A binder for this site must cover a patch of mixed chemistry, where valine, isoleucine, proline and tyrosine side chains lie among glutamines and charged residues. It has to bury the greasy surfaces without stranding the polar groups beside them. The target is a bacterial DUF6398 domain-containing protein, and the binder is an 83-residue minibinder.

Target sequence: MGNSVPKEMRQYYDVIGQIITVFCEKYLDKEYEELCLKALAKLCRKRPSPLLKGRPYTWAAGIVYAVGTANFIFDRANKYYISAADLADAFEVSKSTASSKAAEIKKMLKIDVFNGEWIVPSEMESNPMIWMVEVNGLAMDARRLPLEYQQICYEKGLIPYVPALKEKD

Starting binder: SFIKELIEYNIKKAVKNGVDEKLAKEKLNELAKLIAEGGEDIDEEDVEKLLEEVKDSEKLREAVKSIVSVVRFLGKHKAMSNN

A model of the two together, with the target as the first chain:
Amino acid sequence: MGNSVPKEMRQYYDVIGQIITVFCEKYLDKEYEELCLKALAKLCRKRPSPLLKGRPYTWAAGIVYAVGTANFIFDRANKYYISAADLADAFEVSKSTASSKAAEIKKMLKIDVFNGEWIVPSEMESNPMIWMVEVNGLAMDARRLPLEYQQICYEKGLIPYVPALKEKD
Amino acid sequence: SFIKELIEYNIKKAVKNGVDEKLAKEKLNELAKLIAEGGEDIDEEDVEKLLEEVKDSEKLREAVKSIVSVVRFLGKHKAMSNN
Repeated sequence: MGNSVPKEMRQYYDVIGQIITVFCEKYLDKEYEELCLKALAKLCRKRPSPLLKGRPYTWAAGIVYAVGTANFIFDRANKYYISAADLADAFEVSKSTASSKAAEIKKMLKIDVFNGEWIVPSEMESNPMIWMVEVNGLAMDARRLPLEYQQICYEKGLIPYVPALKEKD
Repeated sequence: SFIKELIEYNIKKAVKNGVDEKLAKEKLNELAKLIAEGGEDIDEEDVEKLLEEVKDSEKLREAVKSIVSVVRFLGKHKAMSNN
């Protein structure tokens, strides 16, 4: 996936991206790294970019915290479990600083547990929340809807892919 | 520290990409020492000397340049730390 950024933001992307990469290599995996770098690139492309203010460490911590929350890394059952305090410590920022920055990022990028754009690909199929859509006032699992409706949901950005068309391994 | 982790990450990456482990450790730990001595104001002459010492390894040259760039960027933006 190409993470293009404005030329004037290239160094911000490279430095903050390396901070994220070092953390993800040690504690997570490539899927988390790619999602976090996507978030970073989107922040670089904002006009003006919020990255021009604040510490690079704080932004890196906030990005990983935001993506991590959407993927339940703070749940003790998660194979990549890390406490929010330990995550913040790895970036040398306070937990409150990391959490506050993550809240800003979630708002700017619409990161939440229902937005499949921010769920790591290997966990999408088993995730129950990203497939929930409303049909006639009822919450329904989009994966159980006919193909035509799944395509509409995908076009509206409500689900991350069309399950009926996905090639199974 | 992040700098220590960055050095270790780059050693592992260089070795994974075929650089001799002893050489990668020697040169990137030498860079770590230069950073410890000079901080974010690492002397350009010291960097150029290290780059000449690894002139036959493009992967080590890239690692040195990348680490120095990160260190200098972080030093420049230290005053913006209050957000």

All structures and binding effects described here come from computation, with none measured in a laboratory. The binder meets the target with its first and fourth helices. Each step makes one or more replacements in the parent sequence, meaning the best design so far, and is judged against it.

Problem 1. Does E5P confer improved recognition of the target?

Solution. No, predicted recognition worsens. Glu5, in the binder's first helix, forms a salt bridge with target Lys26, and the proline variant has no reliable bound pose. Proline removes the charge and lacks the backbone NH used in helical hydrogen bonding, so either effect could be responsible.

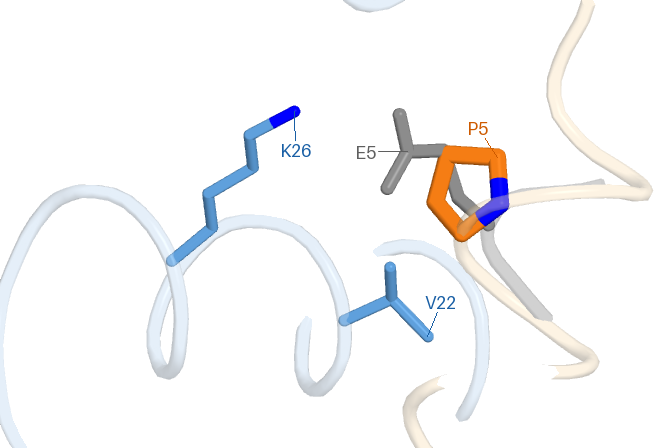
E5P is shown near target Val22 and Lys26, with the old side chain gray, the new one orange and target residues blue. Each close-up shows one of several predicted models, with close polar atoms joined by dashes; only those that persist from model to model count as bonds in the text.

Problem 2. What happens to binding when the binder carries L6V?

Solution. Binding is predicted to deteriorate. Leu6, also in the first helix, only grazes target Gln18 and Val22. With valine, the model cannot place the binder with confidence. A shorter, β-branched side chain probably reaches the target less well and suits the helix less.

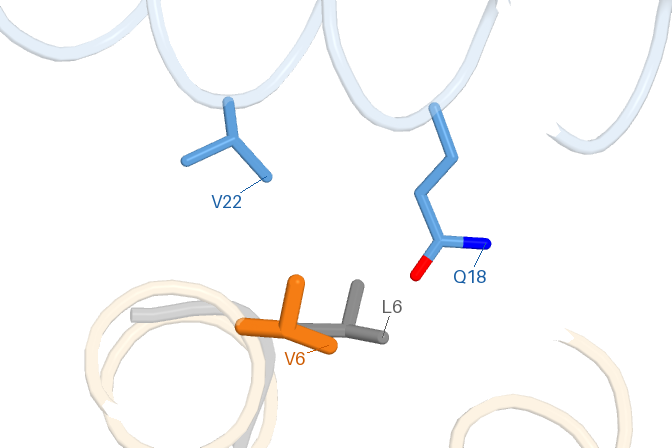
L6V is shown with target Gln18 and Val22.

Problem 3. Up, down or flat: how does F73Y+H77L affect binding?

Solution. Down, by prediction. In the binder's fourth helix, Phe73 lies against target Gln11, Tyr12, Val15 and Pro56, while His77 touches Tyr12 and hydrogen-bonds to it. The variant finds no dependable pose. Tyrosine may push a hydroxyl into a snug space, and leucine cannot keep the hydrogen bond, but this step cannot separate the two effects.

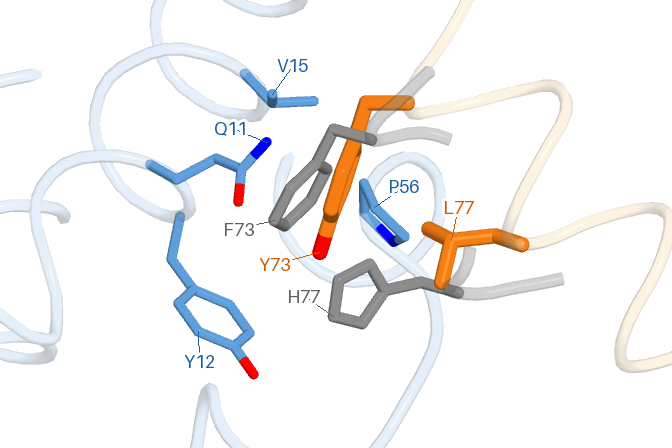
F73Y+H77L is shown with target Gln11, Tyr12, Val15 and Pro56.

Problem 4. What is the net effect on binding of V70Y?

Solution. A net loss is predicted. Val70, in the binder's fourth helix, rests on target Val15. With tyrosine there, the docking becomes uncertain, plausibly because the ring needs more room than the interface offers.

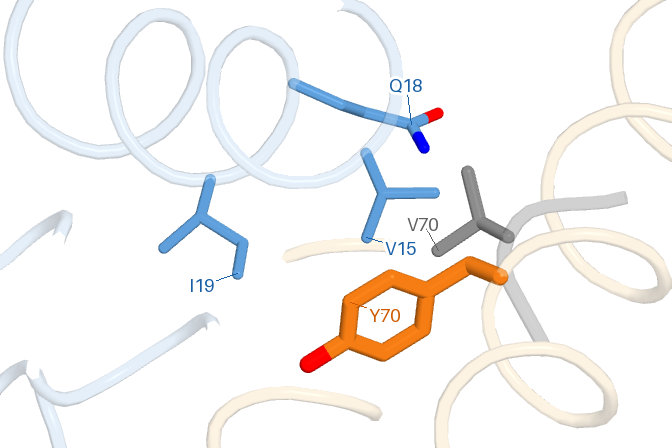
V70Y is shown with target Val15, Gln18 and Ile19.

Problem 5. Does F73N improve recognition of the target?

Solution. No, computed recognition worsens, and no clear binding arrangement emerges. A small polar amide probably cannot replace the broad nonpolar face that binder Phe73 presents to target Tyr12, Val15 and Pro56.

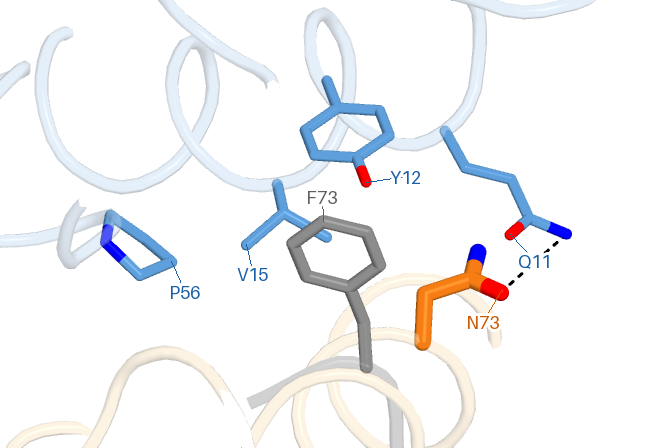
F73N is shown with target Gln11, Tyr12, Val15 and Pro56.

Problem 6. What happens to binding when the binder carries V70A?

Solution. Binding is expected to improve. Alanine keeps the contact that valine makes with target Val15, and binder Leu6 now settles against target Val22. Together with the tyrosine result, this suggests a tight spot where a small side chain lets the helices seat better. Alanine also favors helix formation. V70A enters the parent sequence.

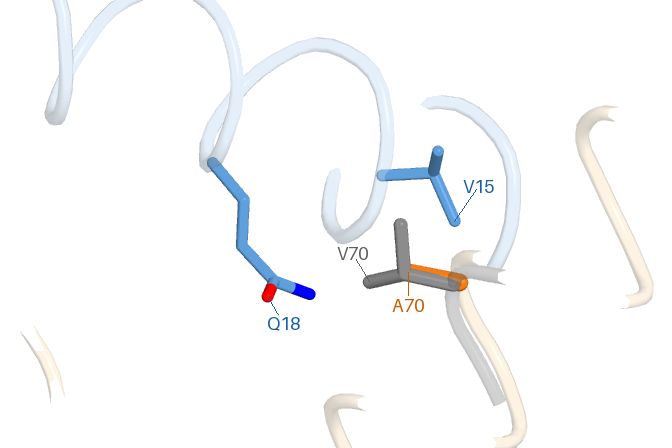
V70A is shown with target Val15 and Gln18.

Problem 7. Up, down or flat: how does S69N affect binding?

Solution. Up, in the prediction. Ser69, in the binder's fourth helix, hardly reaches target Gln11, whereas the longer asparagine hydrogen-bonds to it. Amides pair well because each can both donate and accept. Binder Ser66 also gains a backbone hydrogen bond with target Gln18, while binder Glu5 loses its packing against Lys26 but keeps the salt bridge. The new hydrogen bonds probably account for the gain, and S69N is kept.

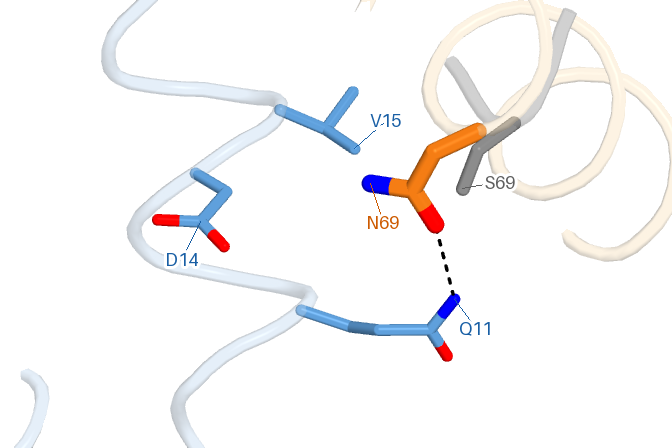
S69N is shown with target Gln11, Asp14 and Val15.

Problem 8. What is the net effect of altering the parent sequence by E5D+L74S?

Solution. A large predicted loss. Binder Glu5 touches target Val22 and pairs with Lys26, and Leu74, in the fourth helix, covers target Val15, Pro56 and Tyr57. The variant has no trustworthy pose. Aspartate keeps the charge with less reach, and serine gives up most of leucine's nonpolar surface. Either or both could matter.

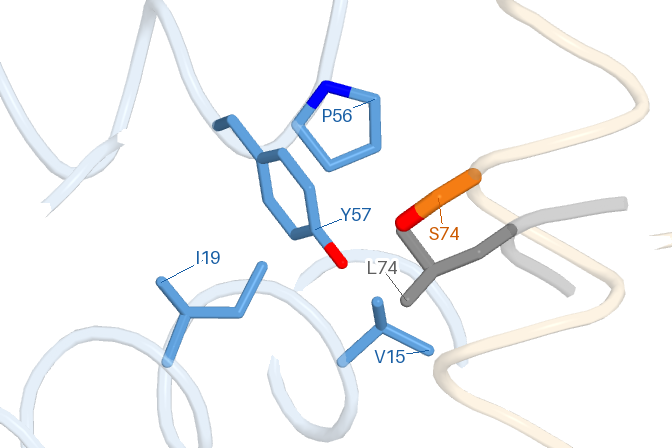
The L74S replacement is shown with target Val15, Ile19, Pro56 and Tyr57.

Problem 9. Does L6Y confer improved recognition of the target?

Solution. Yes, predicted recognition improves. In the parent sequence, Leu6 now packs against target Gln18 and Val22. Tyrosine keeps both contacts and adds a hydrogen bond to Gln18, although the backbone bond between binder Ser66 and Gln18 disappears. Given the loss with valine, this position seems to reward reach, and a ring with a polar tip suits these mixed neighbors. L6Y is carried forward.

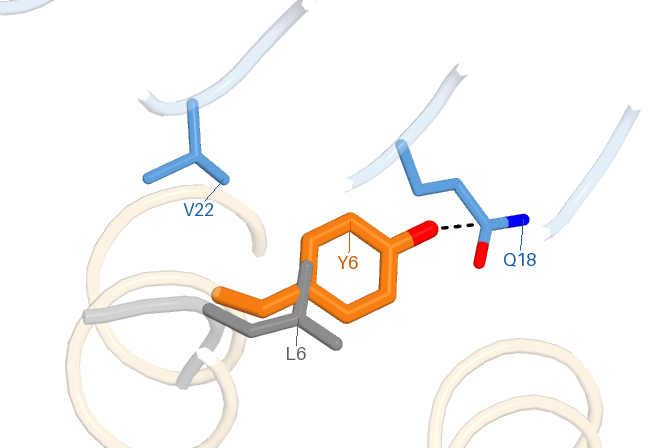
L6Y is shown with target Gln18 and Val22.

Problem 10. What happens to binding when the binder carries L74R?

Solution. Modelled binding deteriorates sharply, and the binder's placement becomes unreliable. Arginine would bring a charge into the largely nonpolar patch of target Val15, Pro56 and Tyr57 that leucine covers. The cost of stripping water from that charge is a likely cause.

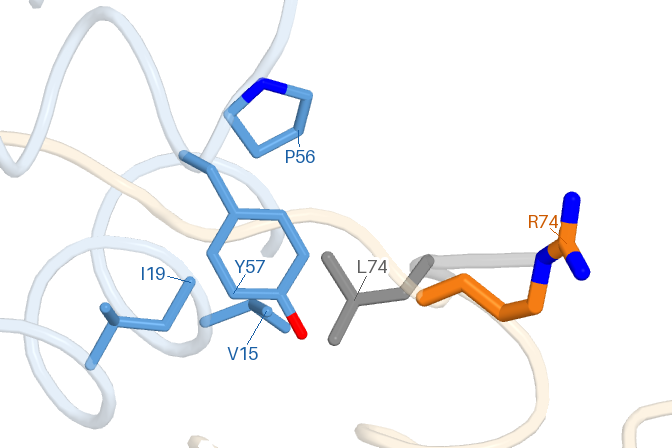
L74R, laid onto the parent's pose, is shown with target Val15, Ile19, Pro56 and Tyr57.

Problem 11. Up, down or flat: how does E5K+S81I affect binding?

Solution. Far down, as computed, with no credible pose. Lysine at binder position 5 would trade the salt bridge with target Lys26 for a meeting of like charges. Ser81, late in the fourth helix, only brushes target Arg55, and isoleucine adds greasy bulk there. Charge reversal is the readier explanation, but neither replacement is tested alone.

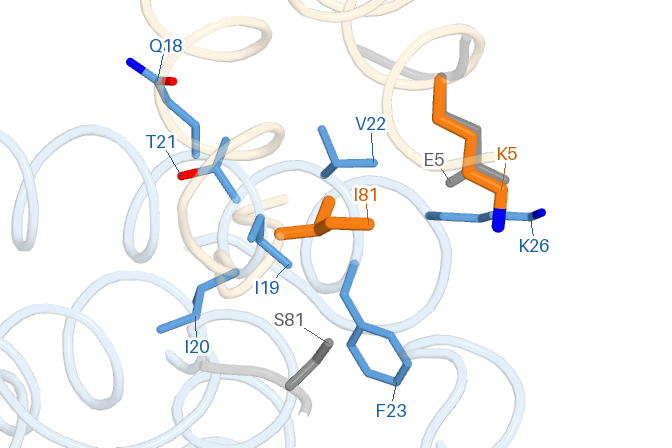
E5K+S81I, laid onto the parent's pose, is shown with target Gln18, Ile19, Ile20, Thr21, Val22, Phe23 and Lys26.

Problem 12. What is the net effect on binding of Y9I+A70F?

Solution. A large net loss is expected. Tyr9, in the binder's first helix, lies across target Thr21 and Glu25, and Ala70 sits on target Val15. The model finds no convincing complex for the variant. Phenylalanine may crowd position 70, as tyrosine seems to, but losing the ring at position 9 could also contribute.

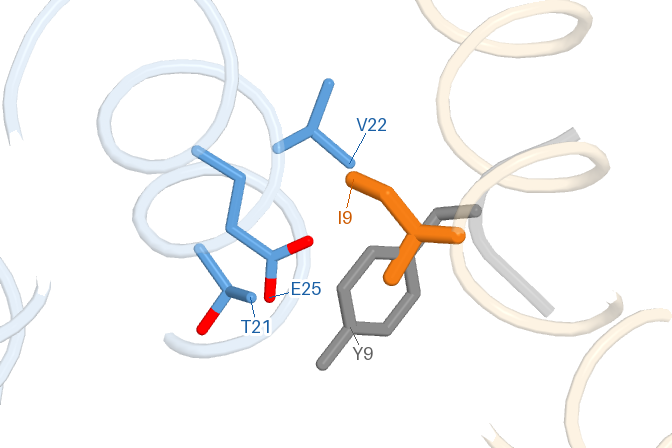
The Y9I replacement is shown with target Thr21, Val22 and Glu25.

Problem 13. Does H77Q improve recognition of the target?

Solution. No, predicted recognition is about the same. Like histidine, glutamine hydrogen-bonds to target Tyr12 and packs against Tyr12 and Pro56, though binder Phe73 loses its contact with Pro56. An amide can apparently do the imidazole's job here. The parent sequence retains His77.

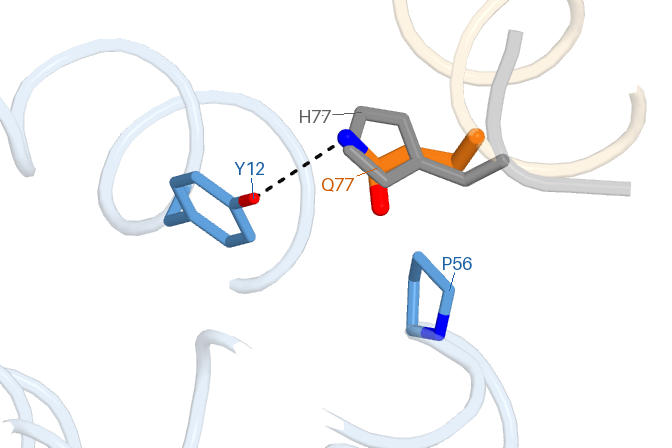
H77Q is shown with target Tyr12 and Pro56.

Problem 14. What happens to binding when the binder carries K59E+M80E?

Solution. Binding is predicted to improve. Both positions lie in the binder's fourth helix. Lys59 has no lasting contact with the target, Met80 just skims target Arg55, and neither glutamate makes a steady contact, so contacts do not explain the gain. A more negative binder might be drawn toward target Lys53 and Arg55, but that is conjecture. Both replacements are kept, and neither can be credited alone.

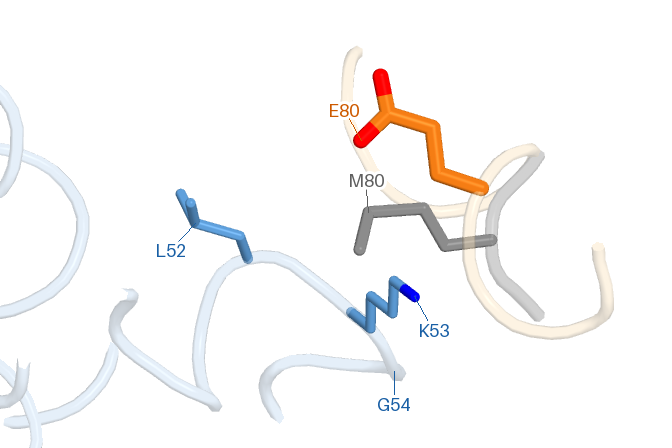
The M80E replacement is shown with target Leu52, Lys53 and Gly54.

Problem 15. Up, down or flat: how does F73L affect binding?

Solution. Steeply down, in the model, which yields no settled pose. Leucine is nonpolar but smaller than phenylalanine and not flat. Since asparagine also fares worse, spanning target Gln11, Tyr12, Val15 and Pro56 probably depends on the ring's size and shape as well as its greasiness.

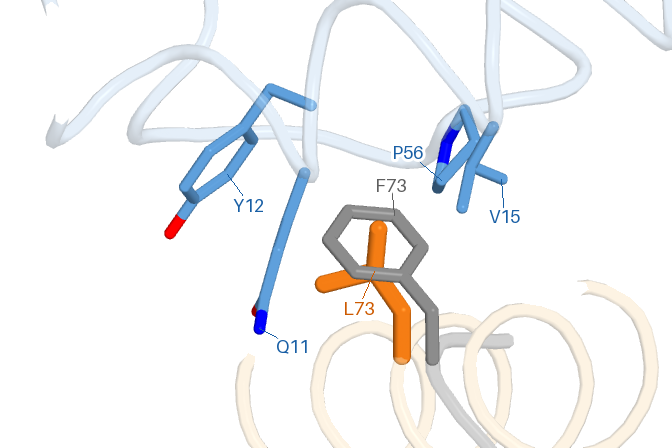
F73L is shown with target Gln11, Tyr12, Val15 and Pro56.

The best design overall comes from step 14 and carries L6Y+K59E+S69N+V70A+M80E. It is predicted to bind far better than the starting binder, with a confidently modelled interface.

Final binder: SFIKEYIEYNIKKAVKNGVDEKLAKEKLNELAKLIAEGGEDIDEEDVEKLLEEVKDSEELREAVKSIVNAVRFLGKHKAESNN

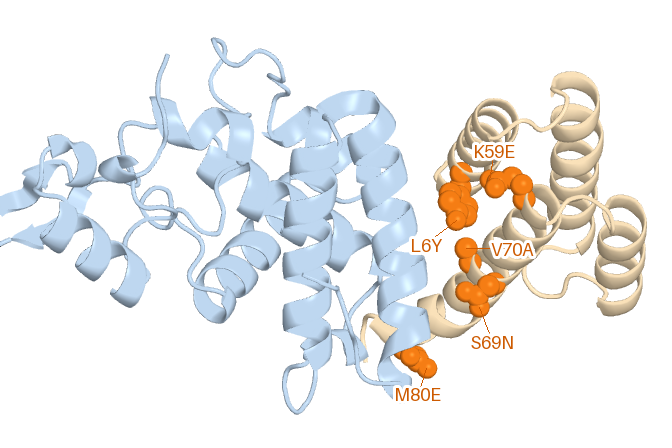
The whole final complex is shown with the target pale blue, the binder pale orange and the side chains that differ from the start as orange spheres.

The predictions favor a closely fitted nonpolar center. On the binder's fourth helix, that means phenylalanine at 73, leucine at 74 and a small alanine at 70, all meeting target Val15. On the first helix, Phe2, never varied, covers target Gln18, Ile19, Val22 and Tyr57, while Tyr9 lies on Thr21 and Glu25.

Around that center, they favor polar partners from the binder: Glu5 for target Lys26, Tyr6 and Ser66 for Gln18, Asn69 for Gln11, and histidine or glutamine at 77 for Tyr12. Glutamates at 59 and 80 are favored as a pair, for uncertain reasons. The predictions argue against proline at 5, valine at 6, a large ring at 70, leucine or asparagine at 73 and arginine at 74. Paired replacements also cast doubt on shortening or reversing the acid at 5 and on serine at 74.